Researcher: The surface this binder covers is a mostly helical patch, with adjoining loops, on the mercuric resistance operon regulatory protein from Alphaproteobacteria.

The target sequence is: MMIGGLAEAGGVGVETIRYYQRRGLLRTPAPGGATRRYDESDLRRLRFIRQAQAAGFTLNQIGELLTLDAGADRPRARAMARDRIADLDHQIAELRTAKSALQRLAAACAHDDGGPCPIISAFEA

The starting 92-residue minibinder is: MTREERVERSMRKLPIDVPEFERILAERGGGRGLEGFSREERRLVARTQTGLRLAAELERNIDELDDEEIDAYIAIRAEARDALRELVRRLQ

This is the structural model for those sequences.
């Protein structure tokens, strides 16, 4: 299939594919008289890159994952996934803590009888 | 046109980020993810999401991008905008 067919099948734009090729994540077919430039393995790889990006991996990390998969180093790939999950859990916990703190301060300000707002006082201390 | 002006123009033409787009999708899909969309709508969603995510990664290092990467960034955002405009047209 041509690059346009790969883009449609993979659910991405052509410029996205070109950038993945520039980054070395997808192959660039050799020029020549071949009527077909991309195959099912290219489509599978494109779908993997999309899914990994949606899971929060950077393109550099995706490149590392693809190298580890080629070398069949599953323990290292599992460790990278575990580390990403831990980062996400940490970020969620921080956001929940910040949300709770602001909720308590906002409730205190709603009961203010003319004194300084606790939110402002908390940042001035 | 300067590099900063080209980037700013690109941002004005597609003023939403990934979290905002995903919030819109959740509202339109009725809380059922992509099951509330047709096959063609799902393809446009995927194209928009992937473009926005890639653009966001490039934006994190925007000052370190060379001219070709800036060109790619702008082109990727244009593709995402076109996909989004078509998606919105179909959902009306």

Modeller: The binder's third helix runs from target G11 and V12 across to target L59. Its fourth helix and the preceding loop cover target G13 to R22. Every structure and binding effect here is a computed estimate that experiments would have to confirm.

Researcher: The first step makes the binder swaps L58V, E68D, A75R and E79T. L58 touches target Y19, E68 pairs with target R22, A75 meets target E15, and E79 hydrogen-bonds to the backbone of target V14 and E15. Verdict?

Modeller: Strongly detrimental, by prediction. No reliable bound arrangement emerges. The shorter side chains may fail to reach their partners, but no single swap can be blamed. The starting sequence remains the working design, the one each step builds on and is compared with.

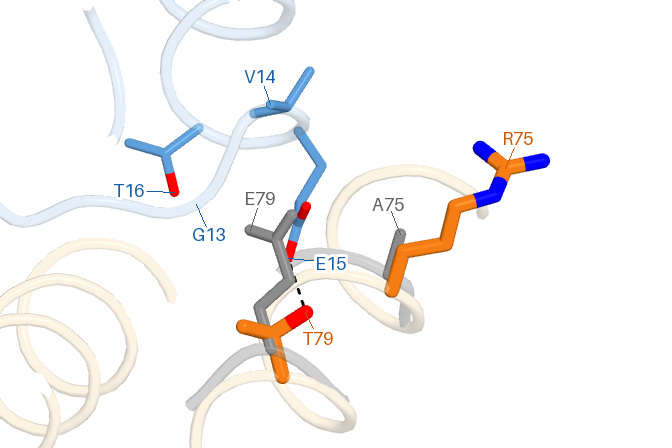
E79T and A75R beside target G13 to T16, with old side chains gray, new ones orange and target residues blue. Here and below, any dashes link polar atoms that lie close in one sampled model; some don't hold up in repeat predictions, and the text doesn't count them.

Researcher: Suppose R53H, E57L, D66N and E69N are present. R53 touches target A54, E57 bonds to the backbone of target L59, and D66 pairs with target R22, which E69 only grazes. Is this a poorer binder?

Modeller: Yes, a far poorer one is predicted, with no dependable docking. Losing a backbone hydrogen bond and a salt bridge together may be why.

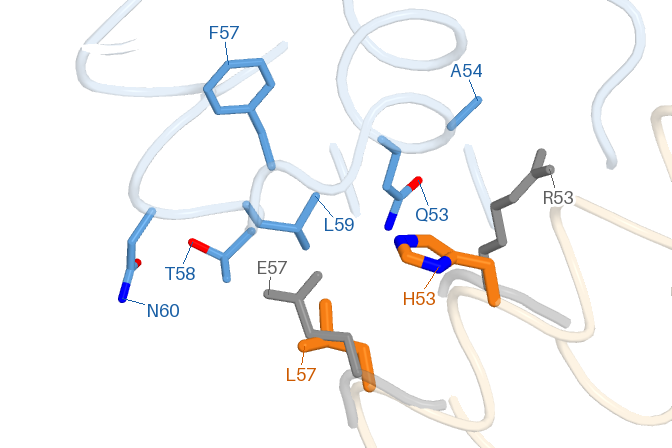
E57L and R53H overlaid on the earlier pose, near target A54, T58 and L59.

Researcher: R47 shares a backbone hydrogen bond with target G11, L54 and I76 rest on target Y19, and E57 holds target L59. Would R47W, L54M, E57Y and I76Y strengthen the grip?

Modeller: No, the predicted grip weakens greatly, and the binder's placement becomes uncertain. Three new aromatic rings may crowd this face.

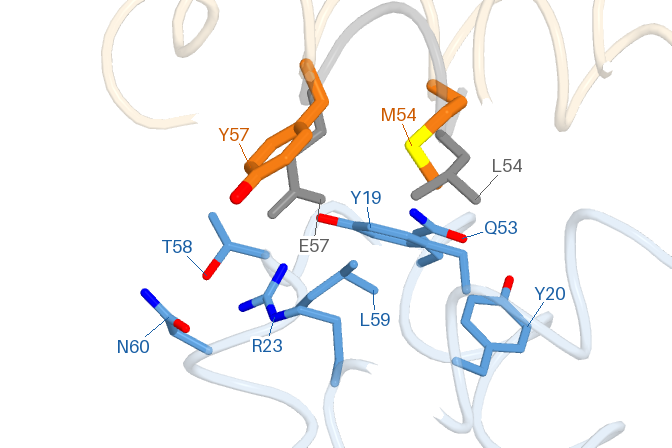
L54M and E57Y overlaid on the earlier pose, near target Y19, Y20 and L59.

Researcher: R43 only brushes target E8 and G11. Up, down or flat: how does R43N affect binding?

Modeller: Up, in the prediction, and it joins the working design. N43 hydrogen-bonds to the backbone of target E8. A short amide probably settles there more readily than a long, flexible arginine.

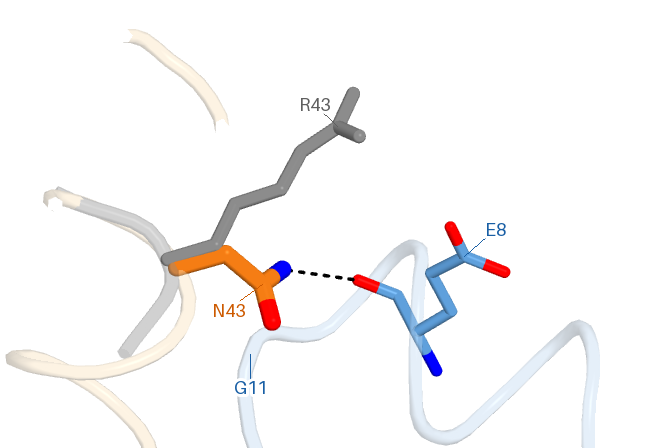
R43N beside target E8 and G11.

Researcher: E79 now bonds to the backbone of target V14, E15 and T16. Does E79Q compromise recognition?

Modeller: Yes, predicted recognition suffers, so E79 stays. Q79 keeps the bonds to target V14 and E15 but loses that to target T16. Backbone NH groups exposed at the start of a helix likely prefer a carboxylate to a neutral amide.

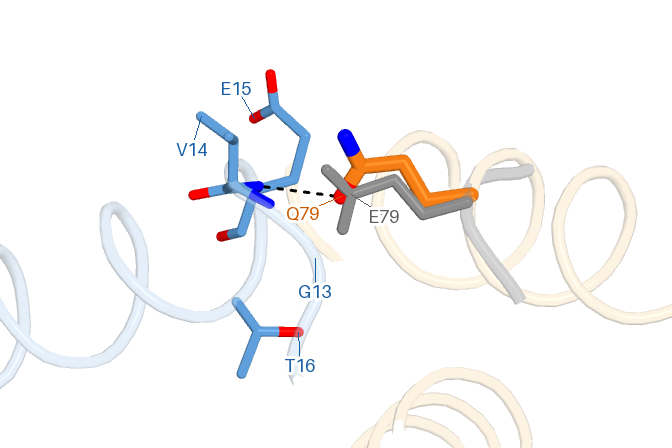
E79Q beside target V14, E15 and T16.

Researcher: Suppose R53L, L58M, E69D and E79Q come together. R53 touches target A54, L58 touches target Y19, E69 skims target R22, and E79 caps that helix. What happens to binding?

Modeller: It is predicted to improve, and all four enter the working design. D69 gains a salt bridge to target R22, L53 and M58 keep their predecessors' partners, and Q79 bonds only to the backbone of target E15. Since E79Q alone hurts, the other swaps probably outweigh it, perhaps through the new bridge.

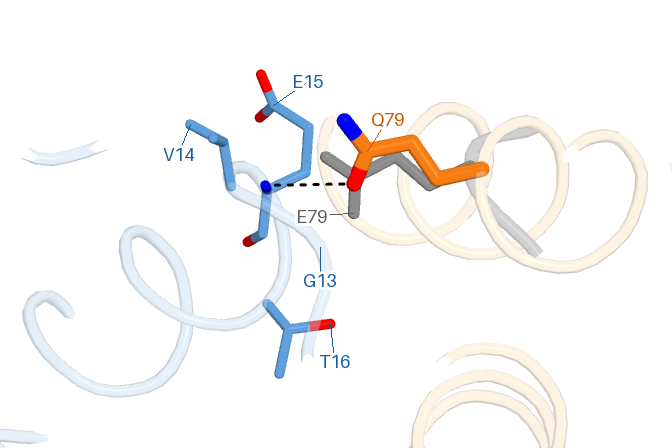
E79Q with target G13 to T16.

Researcher: A46 lies against target G11. Verdict on A46G?

Modeller: Neutral, as computed, so A46 stays. G46 hardly reaches target G11, suggesting that the methyl contact is worth little.

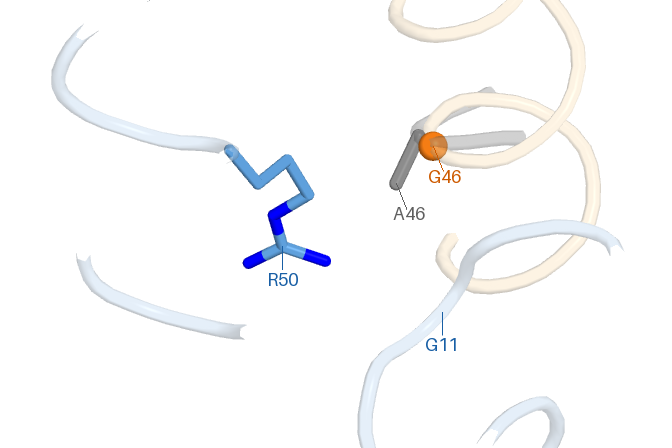
A46G near target G11 and R50.

Researcher: Take L53F, L54M, A72V and A75S. L53 meets target A54, L54 sits among target T16, Y19 and L59, A72 grazes target Y19, and A75 touches target E15. Does the binder become poorer?

Modeller: Yes, much poorer in the model. M54 trades target T16 for target Y20, and V72 meets target Y19 while binder I76 loses it. Larger side chains may disturb the fit around that ring.

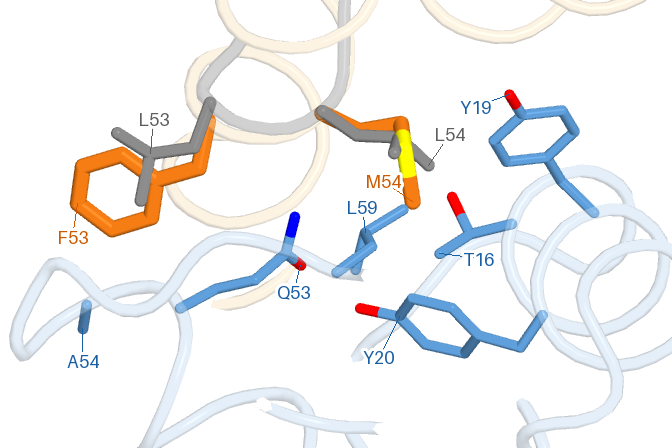
L54M and L53F near target Y19, Y20, A54 and L59.

Researcher: R47 bonds to target G11, L54 and E57 meet target L59, and E68 pairs with target R22. Would R47I, L54F, E57Q and E68R tighten the grip?

Modeller: No, the modelled grip is far weaker, with no convincing complex. Putting arginine opposite target R22 could turn attraction into repulsion, though the other swaps may contribute.

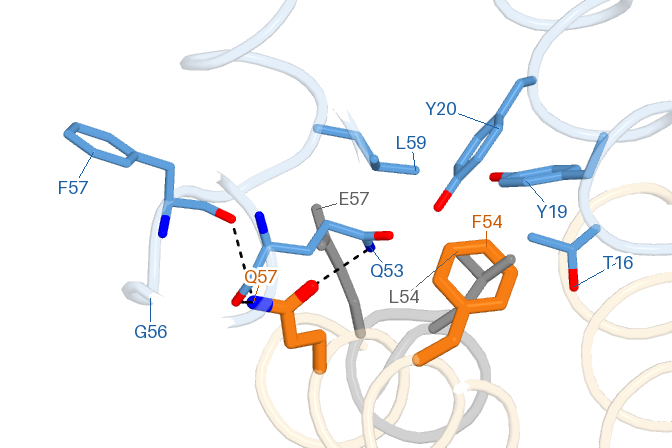
L54F and E57Q near target Y19, Y20 and L59.

Researcher: A46 touches target G11, M58 rests on target Y19, A72 skims it, and Q79 bonds to target E15. Up, down or flat for A46F, M58E, A72L and Q79E?

Modeller: Sharply down, by prediction. E79 regains its backbone bonds, E58 bonds to target Y19 and pairs with target R23, and L72 meets target Y19 and R22. But F46 takes over target R50 from binder T50, and L53 leaves target A54. Disturbed packing may cost more than the polar contacts return.

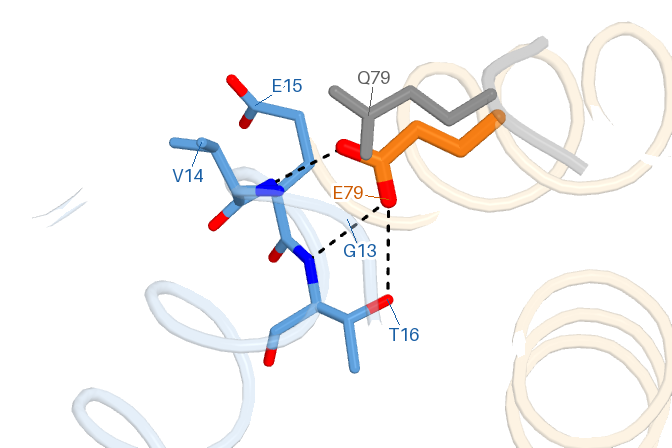
Q79E beside target G13 to T16.

Researcher: E57 lies against target T58 and L59, bonding to the latter's backbone. Does E57W alone compromise recognition?

Modeller: Yes, predicted recognition is badly compromised. W57 still touches both and adds target Y19 and R23, but the hydrogen bond disappears. Extra surface apparently cannot replace a well-placed acceptor for a backbone NH.

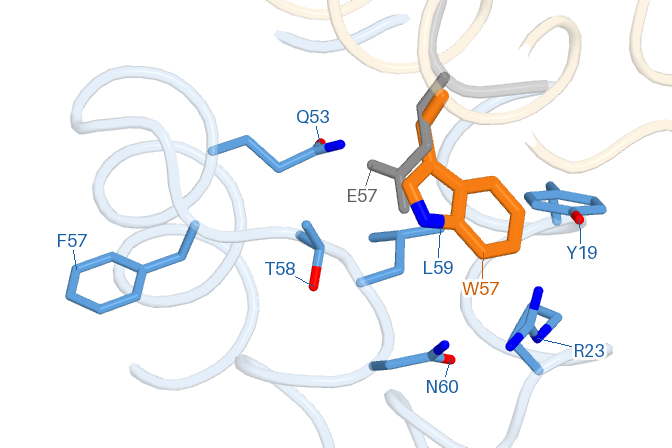
E57W among target Y19, R23, T58 and L59.

Researcher: Q79 touches target G13 and bonds to the backbone of target E15. Suppose Q79L is introduced. What happens?

Modeller: Binding is expected to weaken. L79 touches both residues but its side chain cannot hydrogen-bond, which probably leaves the target's backbone unsatisfied.

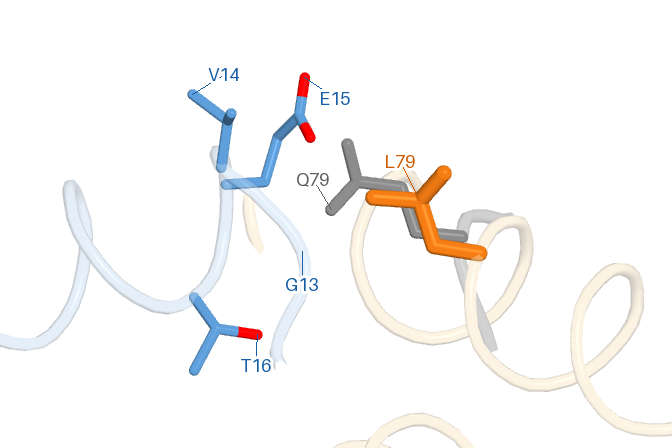
Q79L beside target G13 and E15.

Researcher: Q49 has no lasting contact with the target. Verdict on Q49H?

Modeller: Neutral in the prediction. H49 makes none either, which likely explains it. The working design is unchanged.

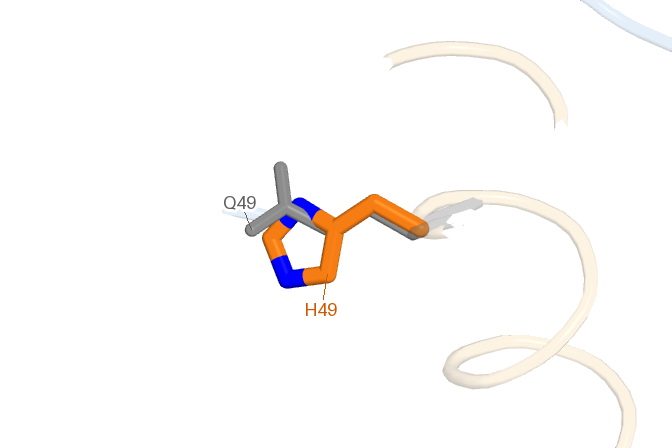
Q49H, with no target residue close enough to draw.

Researcher: Suppose N43D, L65N, D66P and Q79K are present. N43 bonds to target E8, L65 brushes target Y19, D66 pairs with target R22, and Q79 bonds to target E15. A poorer binder?

Modeller: Yes, far poorer as modelled, without a trustworthy pose. Proline cannot form the salt bridge, and lysine is ill suited to backbone NH groups. Either could contribute.

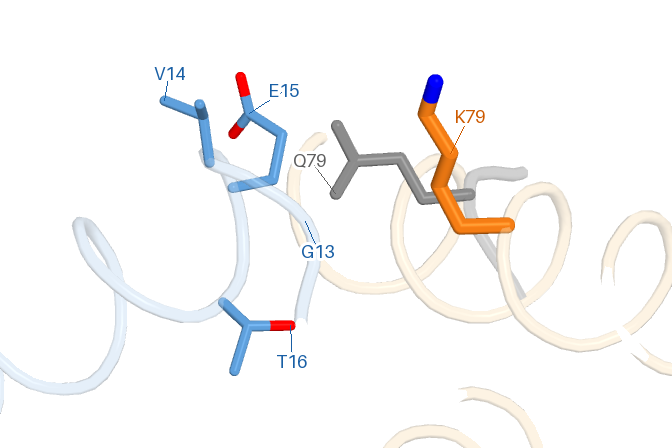
Q79K beside target G13 to T16.

Researcher: N43 bonds to target E8, A46 and R47 meet target G11, and L54 touches target T16 and Y19. Would N43G, A46N, R47Y and L54M strengthen the grip?

Modeller: No, the computed grip weakens. The backbone bonds to target E8 and G11 vanish, and M54 again reaches target Y20 as binder I76 leaves target Y19. Both the lost bonds and the repacking may matter.

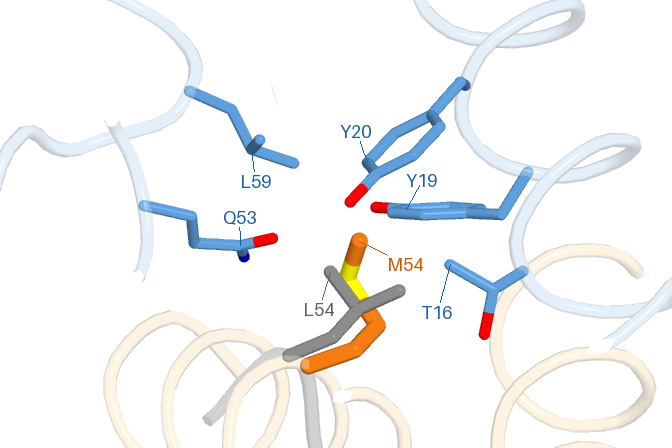
L54M among target T16, Y19, Y20 and L59.

Researcher: Binder E22 has no steady partner, N43 bonds to target E8, and A46 and R47 meet target G11. Up, down or flat for E22L, N43T, A46G and R47I?

Modeller: Flat, by prediction, so none is kept. T43 loses the bond to target E8, while I47 keeps the one to target G11 and touches target V12 and G13. That bond joins two backbones, so it needs no arginine, and isoleucine's packing may offset the loss.

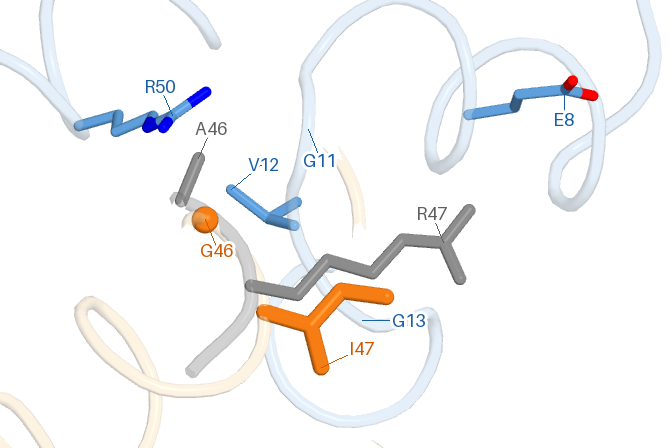
R47I and A46G near target G11, V12, G13 and R50.

Researcher: R47 touches target V12, L53 target A54, E57 target L59, and M58 target Y19. Do R47L, L53Y, E57F and M58Y compromise recognition?

Modeller: Yes, severely in the prediction, and no clear binding mode remains. Phenylalanine cannot make E57's hydrogen bond, and the added rings may also crowd the helix.

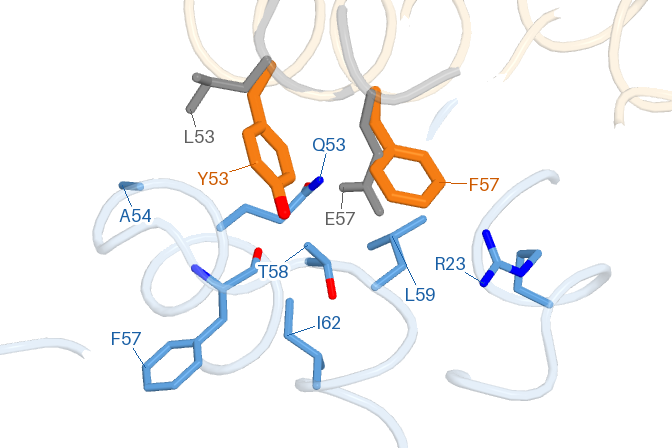
E57F and L53Y overlaid on the earlier pose, near target A54, T58 and L59.

Researcher: Suppose R47K, E57W, D66E and I76V are introduced. The old residues meet target G11, L59, R22 and Y19, respectively. What happens to binding?

Modeller: It is expected to weaken greatly, and the complex cannot be placed with confidence. E57W is very damaging alone, so it may be enough to explain this.

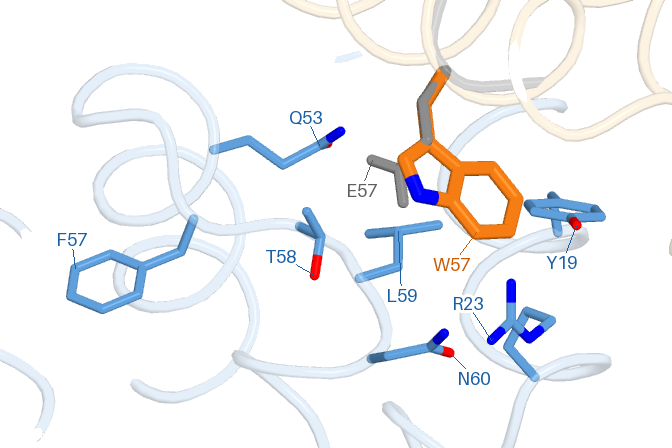
E57W near target R23, T58 and L59.

Researcher: Binder R3, S38 and G51 have no steady target contact, while R47 bonds to target G11 and touches target V12. Verdict on R3K, S38T, R47V and G51D?

Modeller: Beneficial, as predicted, and all four are kept. D51 hydrogen-bonds to target T16, which binder I76 now touches, and Q79 adds bonds to target T16 and the backbone of target V14. V47 retains only target V12, and some packing is lost, including L53 on target A54. K3 and T38 stay out of contact. The polar bonds around target T16 plausibly drive the gain, though no swap is isolated.

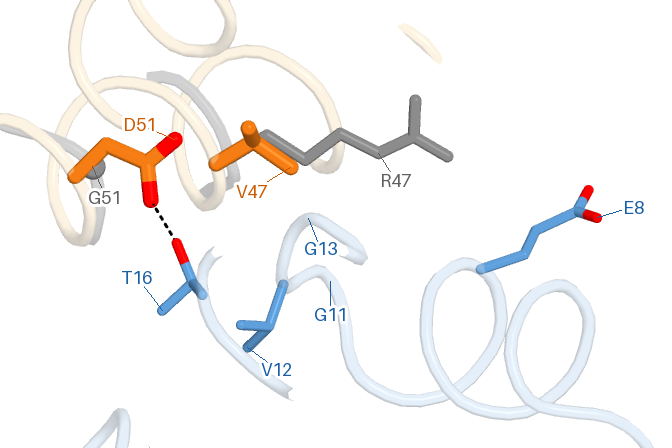
R47V and G51D near target G11, V12 and T16.

Researcher: Which design is best overall?

Modeller: That one, which has a confidently modelled interface and is predicted to bind far better than the start. It carries R3K, S38T, R43N, R47V, G51D, R53L, L58M, E69D and E79Q.

Its sequence is: MTKEERVERSMRKLPIDVPEFERILAERGGGRGLEGFTREERNLVAVTQTDLLLAAEMERNIDELDDEDIDAYIAIRAQARDALRELVRRLQ

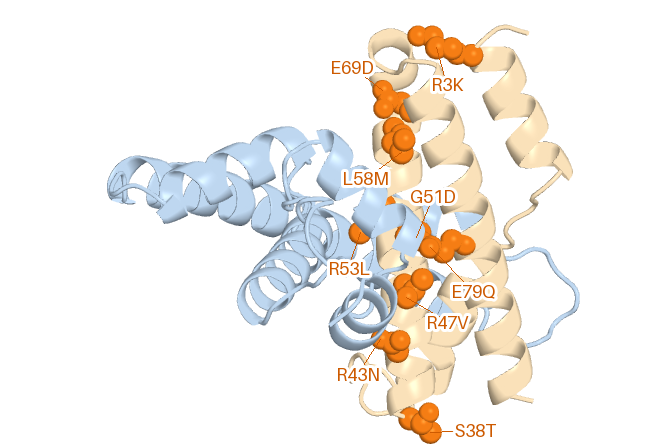
The final complex, with the target pale blue, the binder pale orange and side chains that differ from the start as orange spheres.

Researcher: What does this target want from a binder?

Modeller: The predictions favor hydrogen-bond partners for its exposed backbone. Binder E57 against target L59 is the clearest case, since every step replacing it fares far worse. Binder position 79 wants an acceptor at the helix start: in single swaps, glutamate beats glutamine, which beats leucine. Asparagine is favored over arginine at binder position 43, although its bond to target E8 is not among the final contacts.

They also favor aliphatic side chains around target Y19, supplied by binder L54, M58, A72 and I76, and acidic ones around target R22, supplied by D66, E68 and D69. D51 suits target T16, and valine serves against target V12. These preferences rest on combined swaps, so they are less certain.

The predictions argue against aromatics at binder position 57 and a nonpolar side chain at 79. More tentatively, they argue against replacing binder L54, crowding target Y19, or stripping the negative charge that faces target R22.